Engineer: The surface this nanobody covers is a mostly helical, acid-rich face of a ribbon-helix-helix antitoxin protein from Eubacteriales.

The target sequence is MVKDAYDMFFKNISMQFHDDSLVNALVEDAEELAKYGEKRVALENFLENVLANEVTISKEAVTLAEKAFSDAPNDYDIEIINELKKTDVT

The starting nanobody is QVQLVESGGGLVQAGGSLRLSCTASGYTEGFSIMAWYRQAPGKERELVAAIGPYGRTVYADSVKGRFTISRDNTKNTVSLQMDSLKPEDTAVYYCNARNLKFSEYGSNRFWGQGTQVTVSS

Here is the predicted structure of the unmutated complex.
Amino acid sequence: MVKDAYDMFFKNISMQFHDDSLVNALVEDAEELAKYGEKRVALENFLENVLANEVTISKEAVTLAEKAFSDAPNDYDIEIINELKKTDVT
Amino acid sequence: QVQLVESGGGLVQAGGSLRLSCTASGYTEGFSIMAWYRQAPGKERELVAAIGPYGRTVYADSVKGRFTISRDNTKNTVSLQMDSLKPEDTAVYYCNARNLKFSEYGSNRFWGQGTQVTVSS
Repeated sequence: MVKDAYDMFFKNISMQFHDDSLVNALVEDAEELAKYGEKRVALENFLENVLANEVTISKEAVTLAEKAFSDAPNDYDIEIINELKKTDVT
Repeated sequence: QVQLVESGGGLVQAGGSLRLSCTASGYTEGFSIMAWYRQAPGKERELVAAIGPYGRTVYADSVKGRFTISRDNTKNTVSLQMDSLKPEDTAVYYCNARNLKFSEYGSNRFWGQGTQVTVSS
């Protein structure tokens, strides 16, 4: 996974949602997964929850997530990105 | 309110196996992460394994290849198959789950009471 894009993604999320208790909880879960070296799973889990909770993240965040997955594309991650693009309005 | 109930702990000899199970009681619209943590005497609680709603798994390095986490979303159950057990696996094991959909009016992270696993040499 592209580490710089991963870090920039969560920085973007933090700036947009710094006082949002739901998003902060989702970030905390992702950080816990990443602590054990599975950043790709952490990002996948975060984005699954974003979709399930109808959180609208910025177009920049979606682009960063797509870039983070770009070193080892798989069908599951591509589908998540495509769903996010349908709801991306910021 | 969701409550998590663990079962399957006990005493086992080194090299043996145990299967832990955790079932959610109460209403939920589903869980994102379900996980097992453990805490040995005098140590901090640590993640053992976690599983996302679509089956993606995370394991602590110390248990990779020996433990297998699984979940049954229709029963809101998470299980941990523990094989090739070692004395250092001795701990209280805690089930953890978080709501997939956030509730503004209640807790969104839930912990079980714990189940003891003791591995004798």

Numbering is sequential along each chain, with no antibody scheme. How does the binder sit?

Analyst: All structures and binding outcomes here come from computer prediction, not measurement. The binder's CDR2 lies against target E44, E48 and Y76, while CDR3 reaches target L22, D29, E32 and N53. Framework residues meet target E32 and Y36.

Engineer: What does Y54→R do in the binder's CDR2?

Analyst: Predicted affinity is much higher, and this design becomes the parent. Tyrosine rested against target E48 and Y76. Arginine keeps those contacts and forms salt bridges with E48 and E79, so positive charge probably suits this acidic patch.

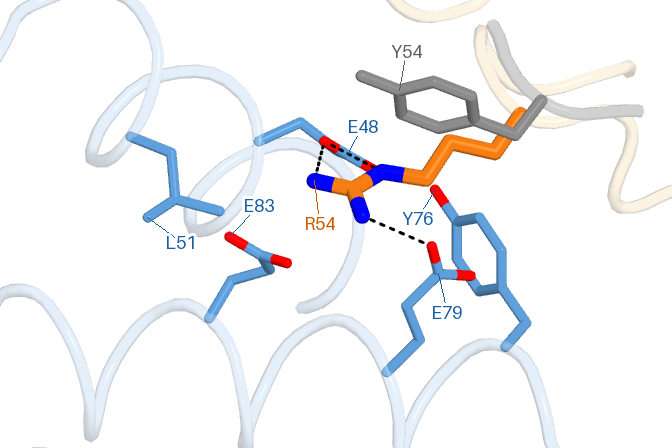
Y54→R near target E48, Y76 and E79, with the old side chain gray, the new one orange and target residues blue. Only one of the repeated predictions is pictured each time, with dashes for its possible hydrogen bonds; the text follows the consensus of the predictions, so the two can differ.

Engineer: What about P53→A + R98→K + K101→S?

Analyst: That comes out far behind in the prediction, with no reliable placement of the binder. In the parent, R98 pairs with target D29 and E32, P53 touches E48 and K101 only grazes the surface. Disturbing those salt bridges may matter, but no single substitution can be blamed.

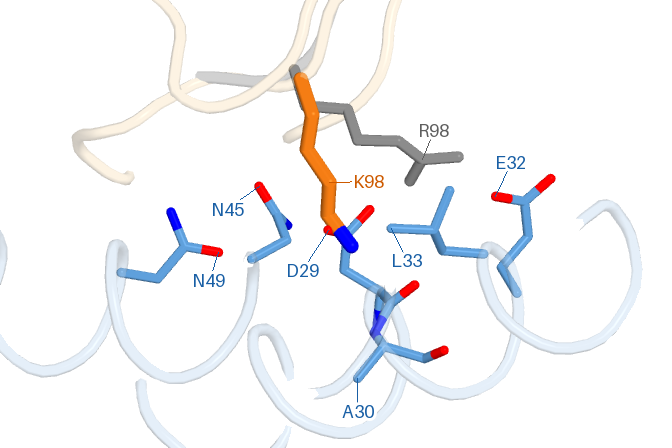
R98→K near target D29 and E32, overlaid on the parent's pose.

Engineer: And R54→N + K101→L + R109→H?

Analyst: The combination is expected to hurt. N54 hydrogen-bonds to target E44 but lacks arginine's salt bridges. H109 likewise trades bridges with target D29 and E32 for a hydrogen bond to D29. L101 settles against target A52, apparently too little to offset the lost charges.

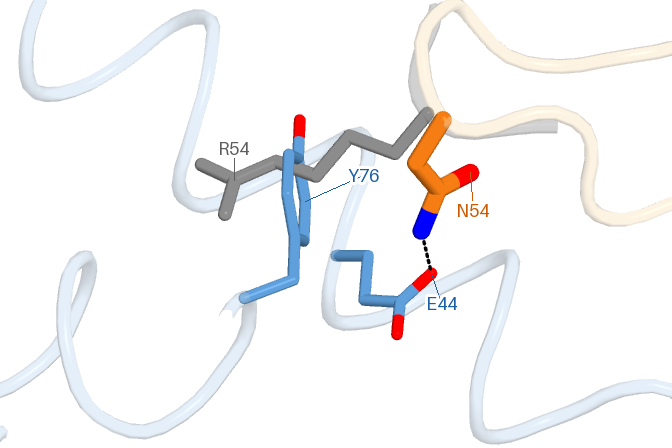
R54→N beside target E44 and Y76.

Engineer: How does G52→T + P53→R + V58→A fare?

Analyst: It comes out ahead in the prediction and is the new parent. The binder shifts, and T52 rests on target N45, where glycine had no steady contact. A58 meets target E38 instead of V41, and R53 only brushes E48. The gain belongs to the set as a whole.

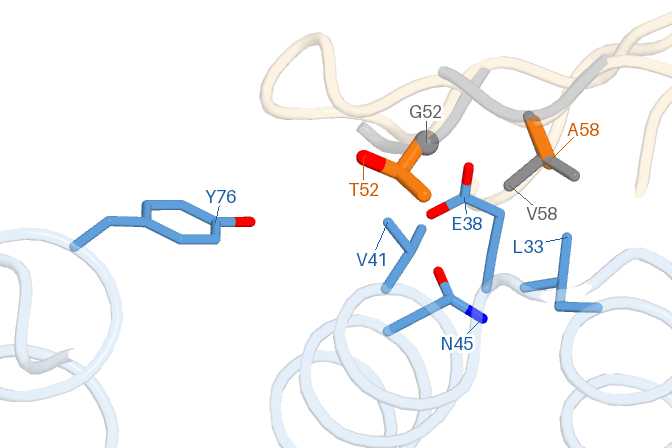
G52→T and V58→A near target E38, V41 and N45.

Engineer: What happens with I33→L in CDR1?

Analyst: Predicted affinity is about the same, so the parent stays. The pose moves, and the side chain leaves target D29 and N45 for target L33. Binder S32 gains hydrogen bonds while T52 loses its contact with target N45, possibly an even trade.

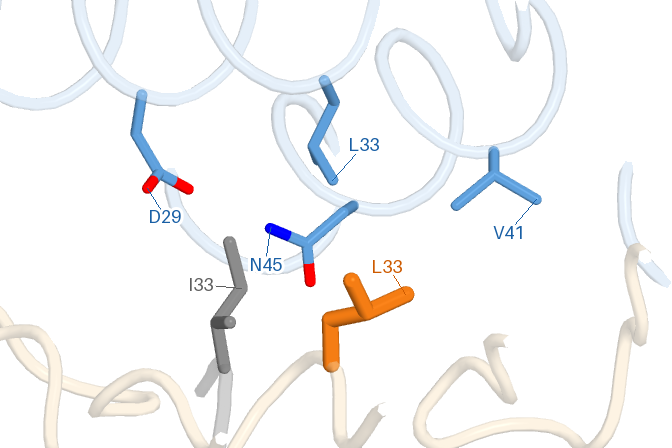
I33→L among target D29, L33, V41 and N45.

Engineer: Take R56→W + A58→P + F102→I.

Analyst: Predicted affinity is far lower. W56 still touches target V41 but cannot make arginine's salt bridge to E44, a plausible cost even though binder R54 picks up that acid. P58 moves to target Y36, and I102 retains phenylalanine's contact with target L22.

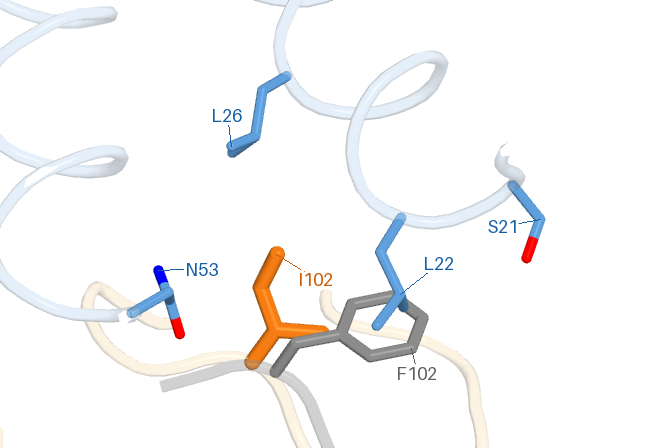
F102→I near target L22, L26 and N53.

Engineer: And R53→L + R54→P + Y59→F?

Analyst: This design falls behind in the prediction. P54 keeps target Y76 but loses E48, L53 finds no steady partner, and position 59 only skims target Y36 either way. Removing positive charge beside an acidic patch may be the problem.

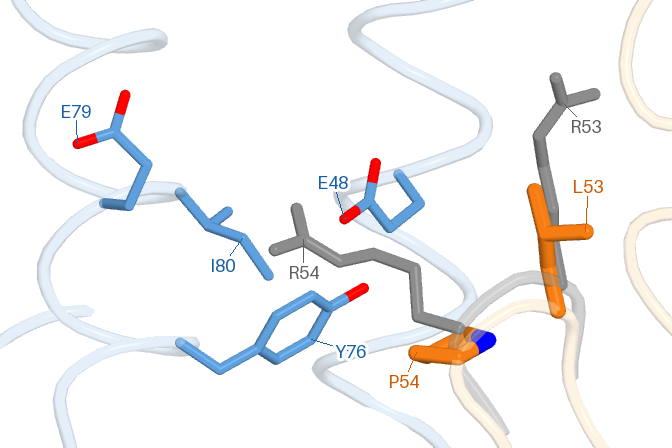
R53→L and R54→P near target E48, Y76 and E79.

Engineer: What does T57→V do?

Analyst: It is expected to make little difference. Both side chains only graze target E38 and V41, so the threonine hydroxyl seems dispensable.

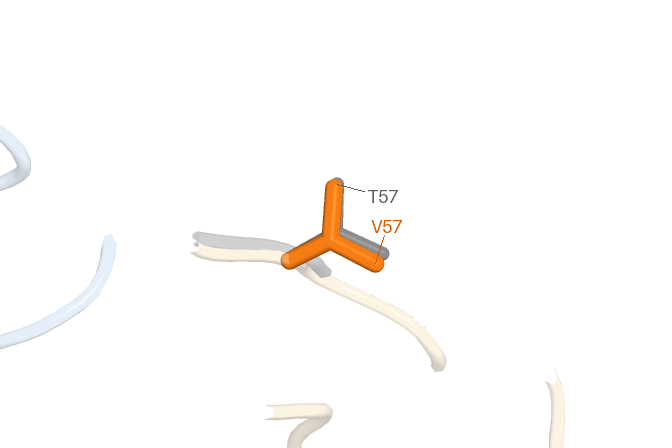
T57→V, with no target residue close enough to draw.

Engineer: How about T52→S + R53→G + F102→L?

Analyst: That is expected to hurt badly. Serine lacks threonine's methyl group and loses the contact with target N45. G53 remains marginal at target E48, though glycine may loosen the loop. L102 holds target L22 and adds L26, so the contacts leave the size of the drop unexplained.

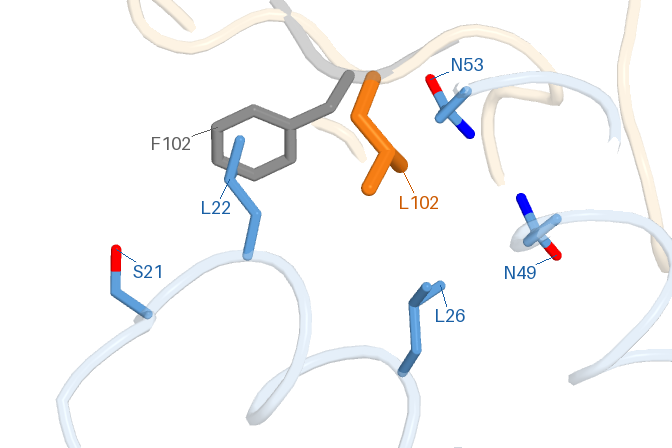
F102→L near target L22, L26 and N53.

Engineer: Then R56→Y + L100→A + F102→I?

Analyst: It lands far behind in the prediction. Y56 lies against target V41 and Y76 without the E44 salt bridge, and A100 no longer reaches target A52. I102 still meets target L22. Both designs with an aromatic at 56 suggest its charge matters, although both also carry F102→I.

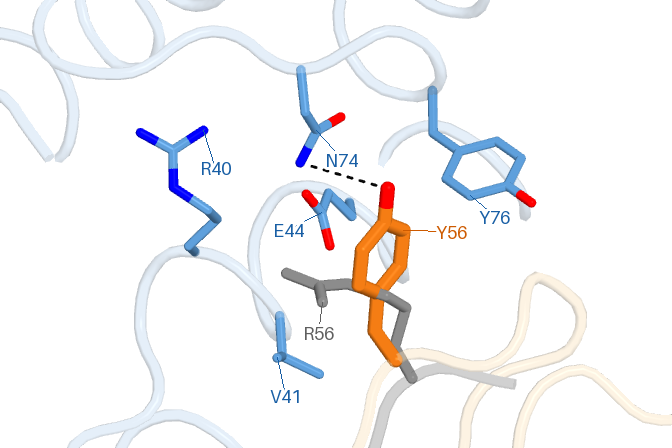
R56→Y near target V41, E44 and Y76.

Engineer: What of S32→M + R53→F + F102→V?

Analyst: Predicted affinity is much lower. None of the new side chains holds a steady contact. Positions 32 and 53 were already marginal, but V102 gives up the packing on target S21 and L22 and the backbone hydrogen bond to N53, perhaps freeing that part of CDR3.

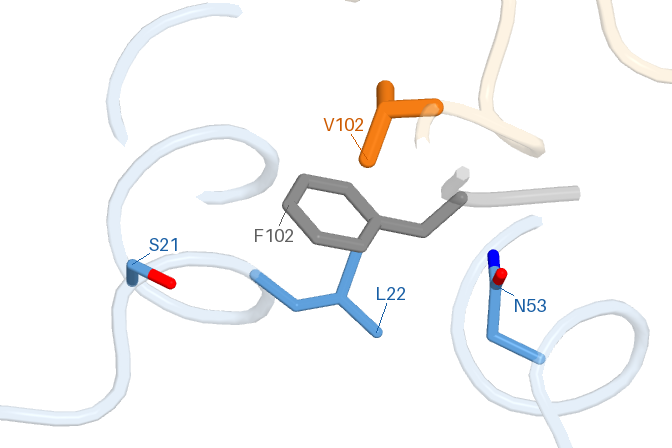
F102→V near target S21, L22 and N53.

Engineer: And R54→N + A58→I + F102→L?

Analyst: Together they are expected to hurt. I58 spreads across target L33, Y36, G37 and V41, and L102 adds L26, but N54 lets go of E48. Extra hydrophobic contact apparently does not make up for losing that arginine.

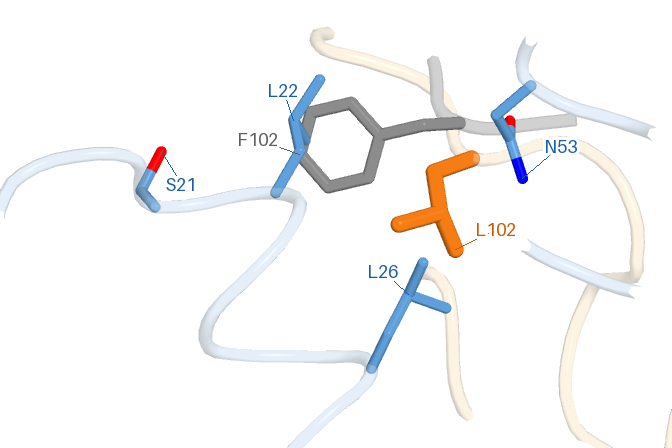
F102→L beside target S21, L22, L26 and N53.

Engineer: Where does T57→P + R98→K + F102→Y land?

Analyst: Behind the parent in the prediction. K98 touches target D29 but loses the salt bridges to D29 and E32; arginine's broader charged group may span them better. Y102 keeps target L22 and N53 but drops S21, and P57 stays peripheral.

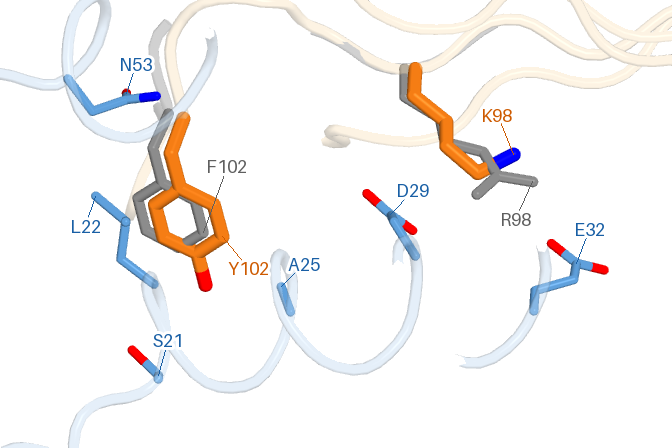
R98→K and F102→Y near target L22, D29, E32 and N53.

Engineer: What about A50→V + A58→K + L100→M?

Analyst: Predicted affinity is lower. V50 and K58 reach target V41, though the lysine forms no salt bridge with E38. M100 keeps target A52 and adds a backbone hydrogen bond to N49. The added bulk may explain a shift in pose that takes the framework's Y37 and L47 off target E32.

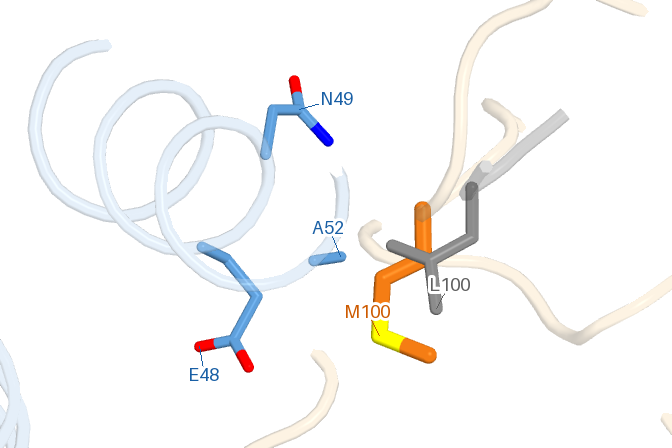
L100→M near target E48, N49 and A52.

Engineer: And T57→H?

Analyst: It comes out about level in the prediction. Histidine, like threonine, hardly reaches target E38 and V41, so this position looks tolerant.

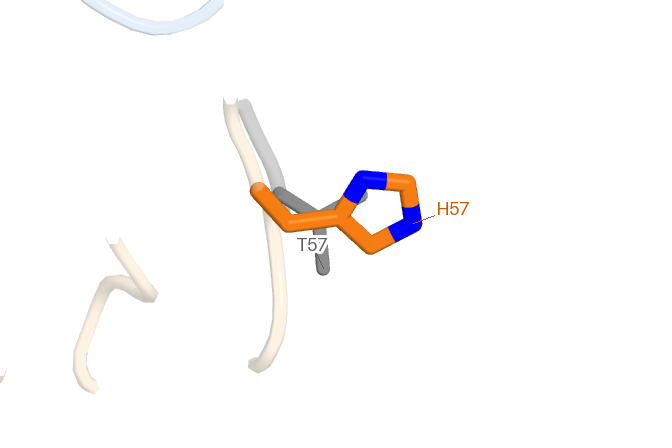
T57→H, with no target residue in drawing range.

Engineer: What does T52→K do?

Analyst: It is expected to hurt severely, despite a new salt bridge to target E48. Lysine leaves target N45 for E44 and Y76, while binder I33 and L47 lose target D29 and E32. A long side chain here probably disturbs the binder's seating, so charge alone is not enough.

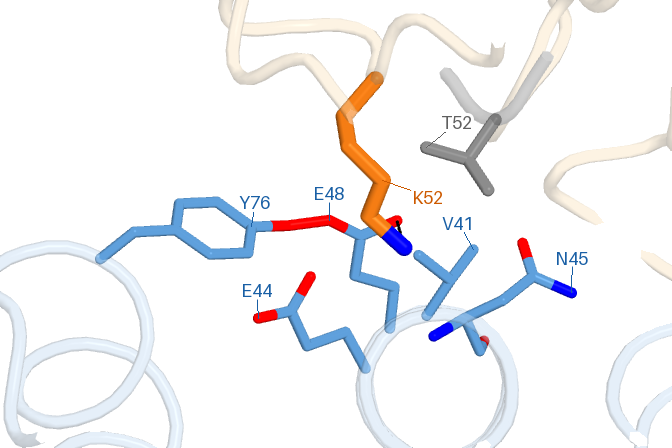
T52→K among target E44, N45, E48 and Y76.

Engineer: How does I33→L + F102→R + R109→K fare?

Analyst: Predicted affinity is higher, and the design is carried forward. R102 preserves phenylalanine's contacts with target L22 and N53 and adds a salt bridge to D20. K109 keeps the bridge to target D29, binder L33 adds contact with target L33, and CDR2 gains hydrogen bonds to E48. Since I33→L alone changed little, R102 is a plausible contributor, but it is not isolated.

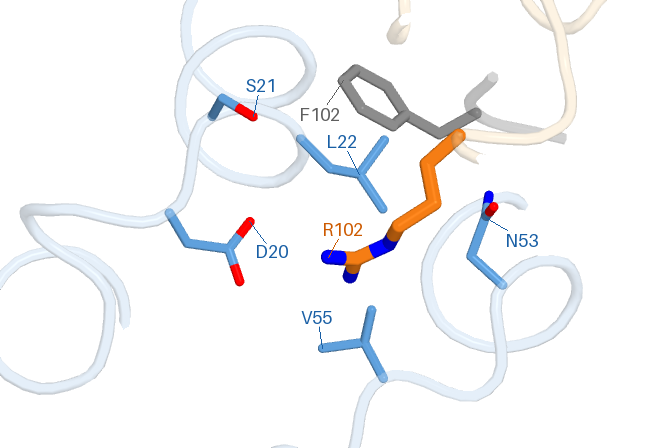
F102→R near target D20, L22 and N53.

Engineer: Which design is best overall?

Analyst: That last one, far ahead of the start in predicted affinity and with a confidently modelled interface. It carries I33→L + G52→T + P53→R + Y54→R + V58→A + F102→R + R109→K.

Its sequence is QVQLVESGGGLVQAGGSLRLSCTASGYTEGFSLMAWYRQAPGKERELVAAITRRGRTAYADSVKGRFTISRDNTKNTVSLQMDSLKPEDTAVYYCNARNLKRSEYGSNKFWGQGTQVTVSS

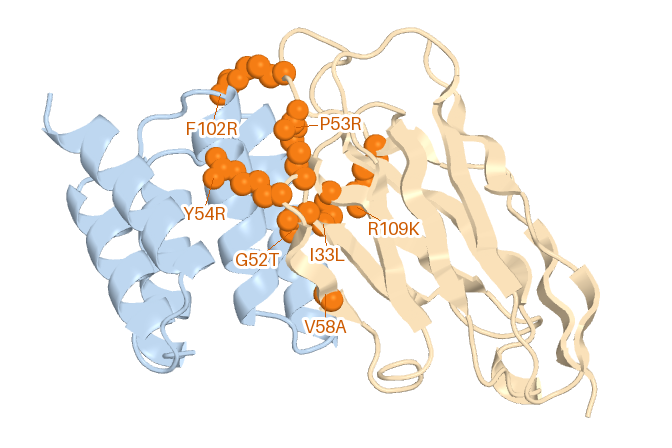
The final complex, with the target pale blue, the binder pale orange and side chains that differ from the start as orange spheres.

Engineer: So what does this target want from a binder?

Analyst: The predictions favor long, positively charged side chains placed where they reach its acids. The clearest case is binder R54, which lies on target E48 and Y76 and finally pairs with E83. Evidence from combined substitutions also supports R56 for target E44, R98 for E28 and D29, R102 for D20, and lysine or arginine at 109 for D29.

Between those charges, they favor a compact threonine at 52 against target N45, alanine at 58, and leucine or isoleucine at 33, with the CDR3 backbone bonded to target N53 and framework Y37 and L47 on target E32 and Y36. Position 57 accepts valine or histidine. They disfavor lysine at 52 and, less certainly, lysine at 98, valine at 102, and trading the arginines at 54 or 56 for neutral side chains.